Side-chain substitutions in a minibinder designed against RimP

The target was the ribosome maturation factor RimP from Treponema.

Target sequence: MEFIQKKDIPYFSECEPLVEGLGFKLVDLNVLHKKDVWQVKAVIKSEKGVGIKDCTSVHRTLQPRIEALIGSQDVTMEVSSPGINRLVKRAVEFYAFVGEEAQIWDNSITDWRHGIIKEVNSEGLVLNSDNQDIQIPYQDIKKARCNL

Starting binder sequence: ESEEREPREVEVDEEDLEFLQEKFPYLDYQLRADPGTGNYIFTLSSRVIRELEEFRRERRERERR

All structures and effects on binding described here came from computation, and none was measured.

Introduced into the starting binder, which was the first baseline, E18Y/Y40Q gave a lower predicted affinity. Neither sequence could be placed reliably on the target, so the loss could not be traced to a contact.

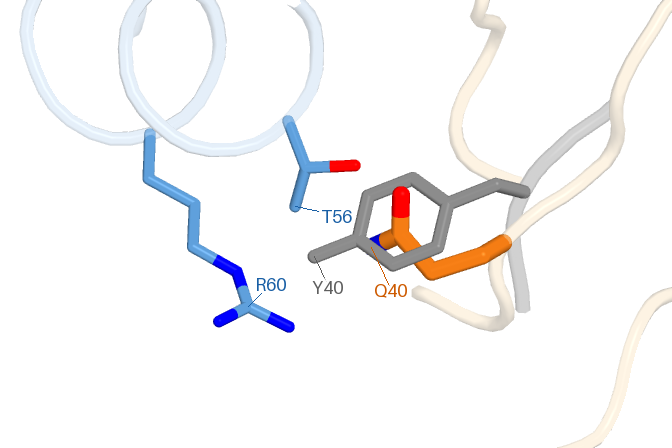
Y40Q beside target T56 and R60, with the old side chain in gray, the new one in orange and target residues in blue. These views use one predicted model apiece and draw its polar contacts as dashes; the discussion ignores those that don't recur across predictions.

The modelled interaction between the target and the Q30V/A33I mutant was essentially unaffected. Two β-branched residues in the binder's second strand left its placement uncertain, and the baseline was retained.

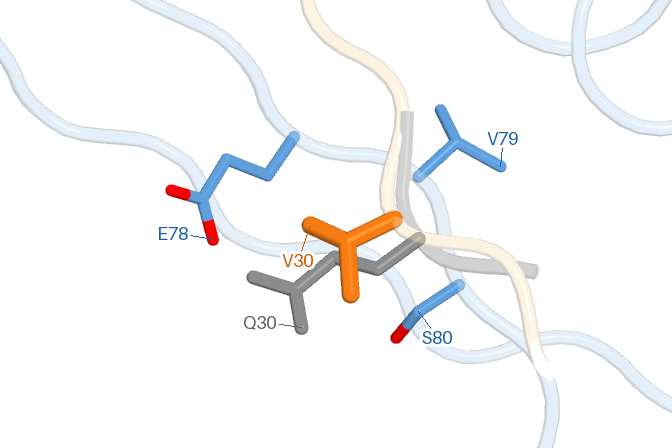
Q30V with target E78, V79 and S80.

With E18G/D28M, predicted binding weakened. Glycine can destabilize a helix, here the binder's first, but without a dependable model of the complex the cause remained open.

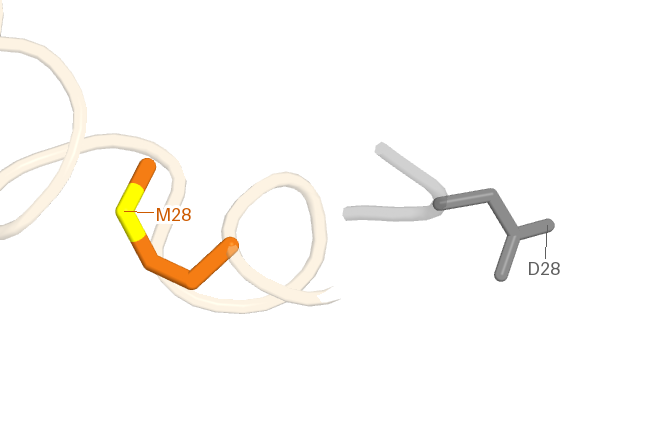
D28M, with the old binder laid onto the new pose and no target residue near enough to draw.

The substitutions L17F/L20M compromised the computed affinity. Both kept the first helix hydrophobic while altering side-chain shape, and again no settled binding mode emerged to explain the result.

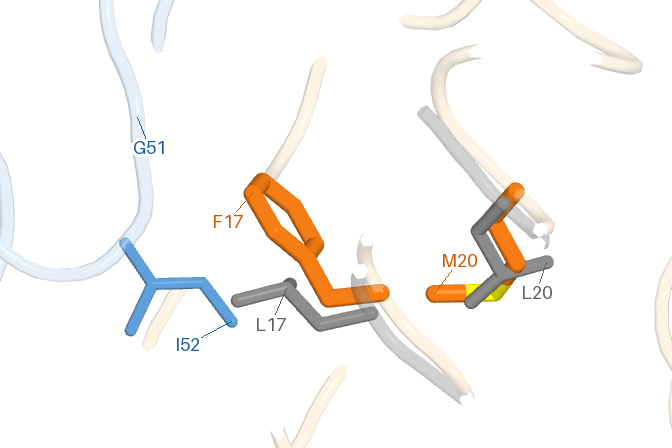
L17F/L20M near target G51 and I52, with the old binder laid onto the new pose.

For the L27A/L31V mutant, the predicted interaction benefited, and it became the baseline. A well-defined complex now appeared. Binder V31, in the second strand, packed against target C55, H59 and V79 and formed a backbone hydrogen bond with V79, while A27, in the preceding loop, grazed target V50 and S81. Valine favors strands, and the smaller side chains may have let the backbones meet, although neither substitution was tested alone.

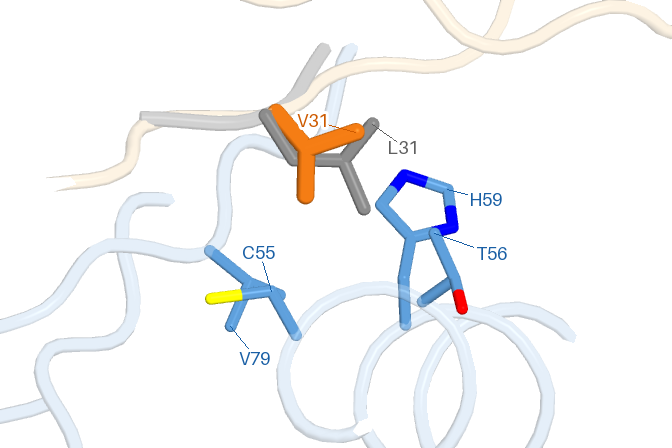
L31V among target C55, T56, H59 and V79.

With E18W/Y26N/A27L, modelled binding weakened, and the placement became uncertain again. In the baseline, binder E18 had formed a salt bridge with target K53, and binder Y26 had lain against target K48 and G49. Losing the charge, losing the ring or restoring bulk at position 27 could each have contributed.

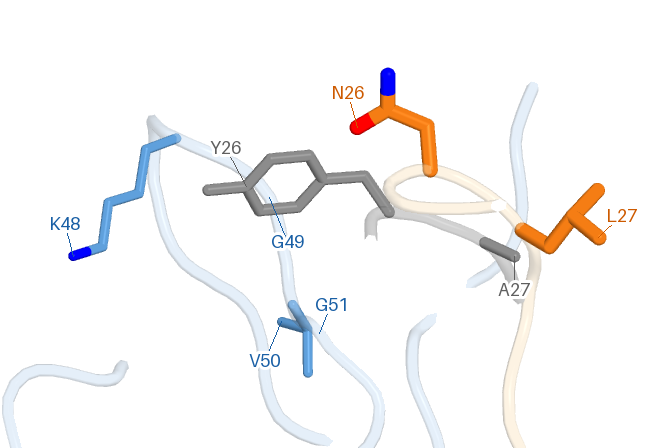
Y26N/A27L beside target K48, G49, V50 and G51.

Introducing L20R/F42T cut the predicted affinity sharply and left no reliable complex. Binder L20, in the first helix, and F42, in the third strand, had both packed against target I52, with F42 also reaching T56. A charged and a small polar residue were probably poor partners for this hydrophobic surface.

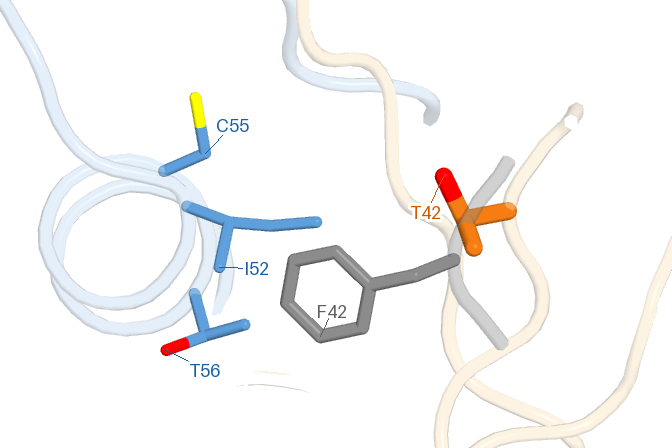
F42T with target I52, C55 and T56.

The computed interaction with the A27G/Q30H/Y40W mutant benefited, making it the new baseline. Binder G27 formed a backbone hydrogen bond with target V50, which alanine had only brushed. H30 preserved glutamine's hydrogen bond to target E78 and its packing on S80, and also packed on E78. In the third strand, the larger ring of W40 covered target R60 as well as T56 and H59. Elsewhere, binder E14 gained a salt bridge with R60 and L17 reached target K53, so the benefit could not be assigned to one substitution.

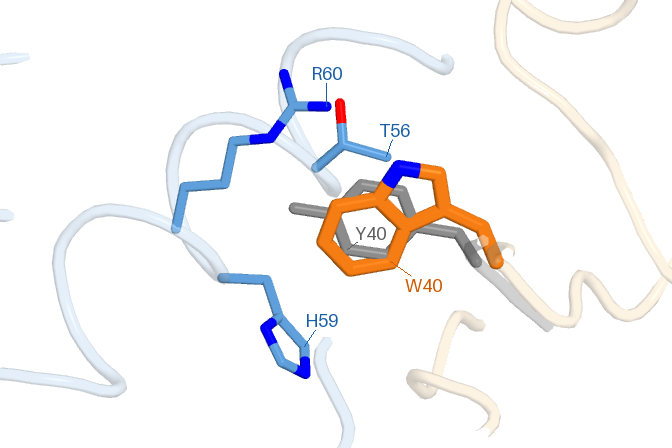
Y40W against target T56, H59 and R60.

With D28I/A33K/W40Q, predicted binding weakened greatly, and the complex was no longer well defined. Binder D28, in the loop, had hydrogen-bonded to target S81 and packed on G83, whereas A33 had only skimmed target H59 and M77. Isoleucine could not make that hydrogen bond, and glutamine lacked the broad face of W40, so either loss was a plausible cause.

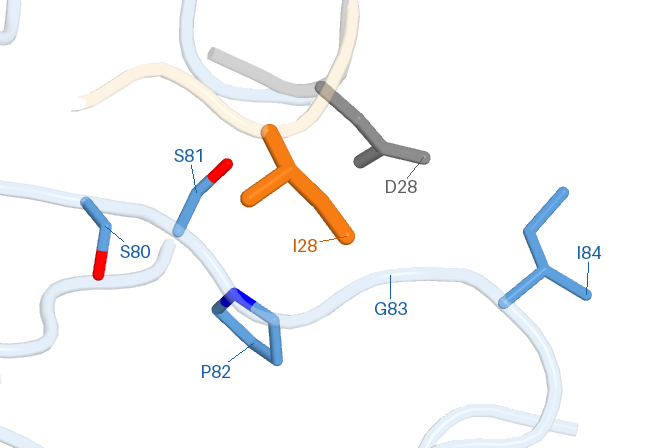
D28I near target S80, S81, P82, G83 and I84.

The pair L17A/D28L severely compromised the modelled affinity and also unsettled the placement. Binder L17 had rested on target I52, K53 and T56, a span that alanine was probably too short to cover. Position 28 had again become hydrophobic, and the two effects could not be separated.

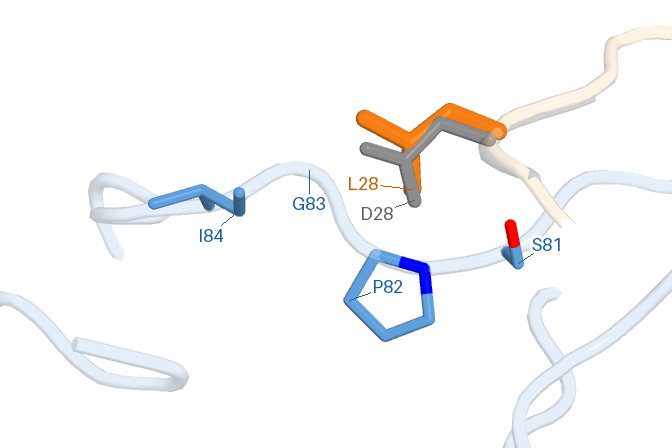
D28L near target S81, P82, G83 and I84.

The interaction between the target and the D28E/A33K mutant was predicted to benefit, and both substitutions were carried forward. Binder E28 gave up aspartate's hydrogen bond to target S81 but packed on P82 as well as G83. The backbone of binder G27 now bonded to S81, and Y29 gained packing on target C55, while H30 lost its packing on E78. K33 remained as peripheral as alanine. Its acceptance here suggested that the earlier D28I/A33K/W40Q loss arose from the other two substitutions.

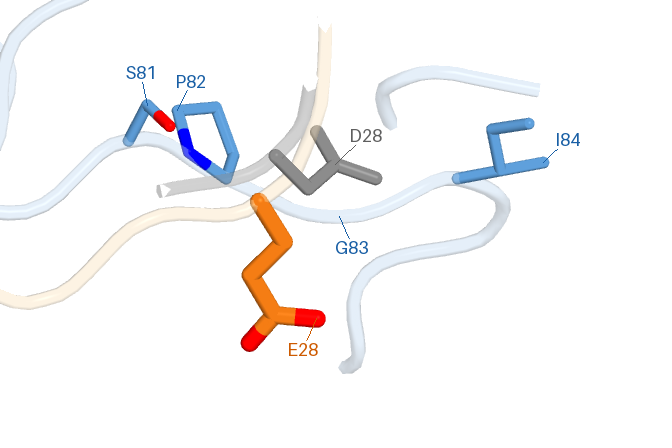
D28E near target S81, P82, G83 and I84.

With D16E/F19Y, computed binding improved, and this mutant became the baseline. Neither position in the first helix touched the target consistently before or after, so contacts did not explain the gain. Glutamate's greater helix propensity may have helped indirectly.

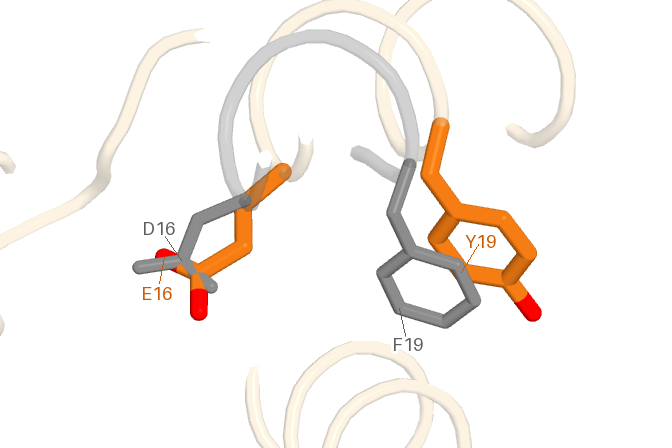
D16E/F19Y, with no target residue near enough to draw.

Introduced into this baseline, Q21I/W40F/L44T gave a much lower predicted affinity. Binder Q21, in the first helix, had hydrogen-bonded to the backbone of target I52 and K53, whereas isoleucine could only pack against them. F40 touched the same target residues as tryptophan, and T44 lost leucine's marginal contact with I52. Binder L17 also lost I52, and E18 lost its packing and salt bridge with K53. A new backbone bond from binder P25 to target G51 and firmer packing of K33 on target H59 apparently did not compensate for the loosened helix.

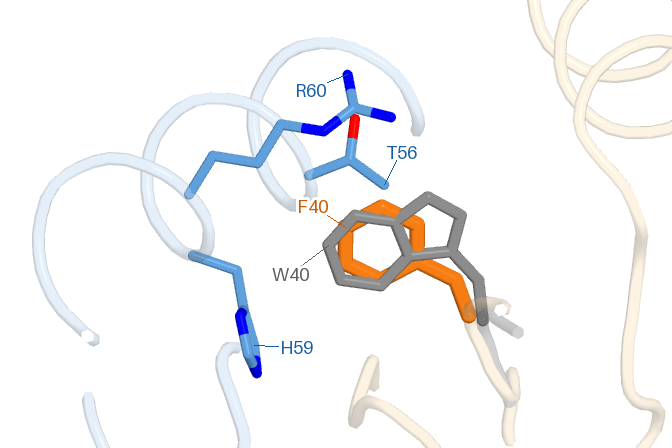
W40F against target T56, H59 and R60.

The modelled interaction with the D13T/F42V mutant was about the same, and the baseline stood. Binder position 13, in a loop, made no lasting contact in either form. V42 kept target I52 but relinquished T56, which binder V31 picked up. Together with the earlier L20R/F42T result, this suggested that a hydrophobic side chain could suffice at position 42 without being aromatic.

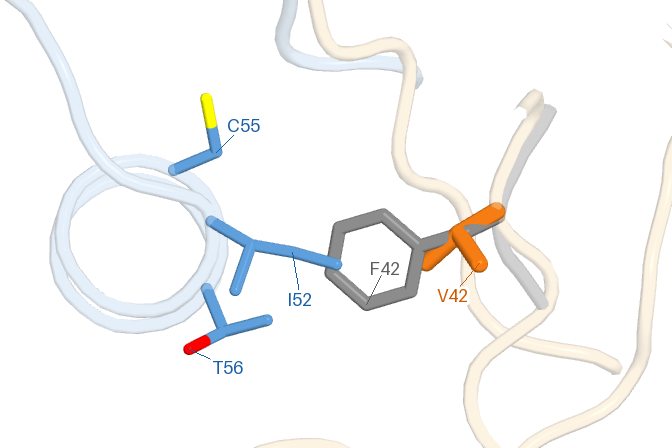
F42V with target I52, C55 and T56.

With Q21F/E22D, predicted binding weakened markedly. Binder F21 still packed on target K53 but could not reproduce glutamine's hydrogen bonding to the backbone of I52 and K53. Position 22 had no stable contact as either acid. Both mutants lacking Q21 had thus fared much worse, pointing to its amide as important, although neither isolated it.

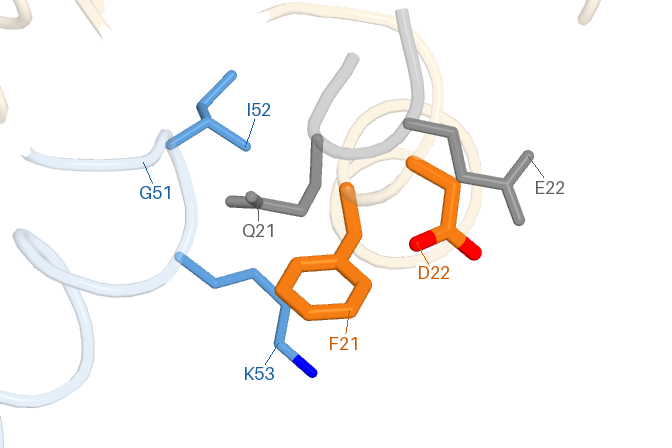
Q21F/E22D near target G51, I52 and K53.

The binder substitutions E15D/E53L/F55L roughly conserved the computed affinity and were not adopted. None of these helical positions engaged the target steadily before or after. Binder Q21 gained packing on target G51, with no evident benefit.

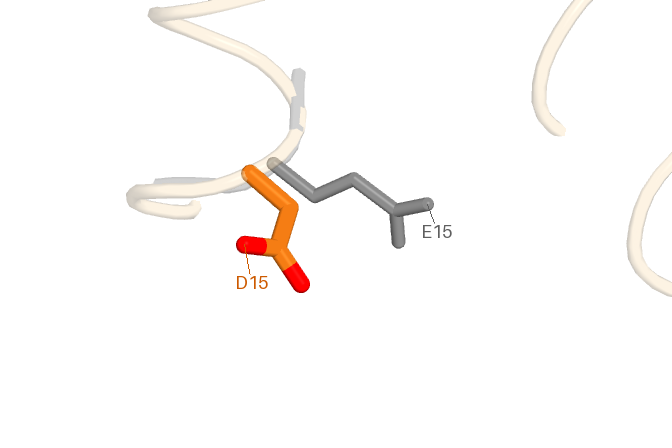
E15D, with no target residue near enough to draw.

For the E14R/E28L mutant, the predicted interaction suffered greatly. Binder E14 had formed a salt bridge with target R60, whereas arginine, bearing the same charge as R60, made no lasting contact. L28 packed on target P82 and G83 as glutamate had. The charge reversal was the more visible cause, but every mutant given a hydrophobic residue at position 28 had lost ground, so leucine may have contributed.

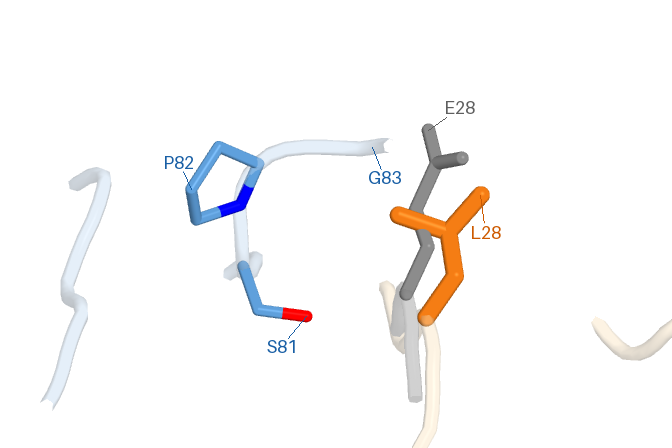
E28L near target S81, P82 and G83.

The best design was therefore the baseline established by D16E/F19Y. It carried D16E/F19Y/L27G/D28E/Q30H/L31V/A33K/Y40W relative to the start, had a confidently modelled interface and was predicted to bind far better.

Final binder sequence: ESEEREPREVEVDEEELEYLQEKFPYGEYHVRKDPGTGNWIFTLSSRVIRELEEFRRERRERERR

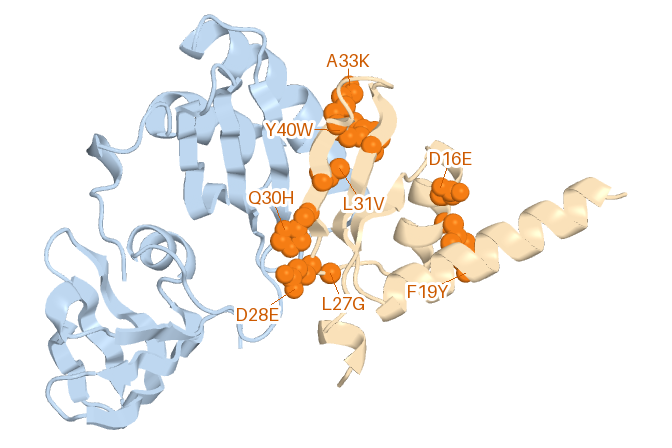
The final complex, with the target in pale blue, the binder in pale orange and side chains that differ from the start as orange spheres.

Overall, the predictions favored a binder that paired its backbone with the target's V79 to S81 strand while covering the adjacent helix. Binder Y29 and V31 made that pairing and packed on target C55, while H30 hydrogen-bonded to target E78. The preceding binder loop did best with an aromatic Y26 against target K48 to V50, glycine at 27 and an acidic residue at 28. On the target helix, I52 was best met by hydrophobic side chains at binder positions 17, 20 and 42, and T56, H59 and R60 by a large ring at 40. Around this core, the models favored acidic binder residues at 14 and 18, opposite target R60 and K53, and glutamine at 21 to bond with the backbone of I52 and K53.

Because substitutions were always combined, these preferences remained inferences. The predictions argued against removing or reversing those acidic charges, placing hydrophobic residues at 21 or 28, restoring bulk at 27, and thinning the hydrophobic cover at 17, 20 or 40.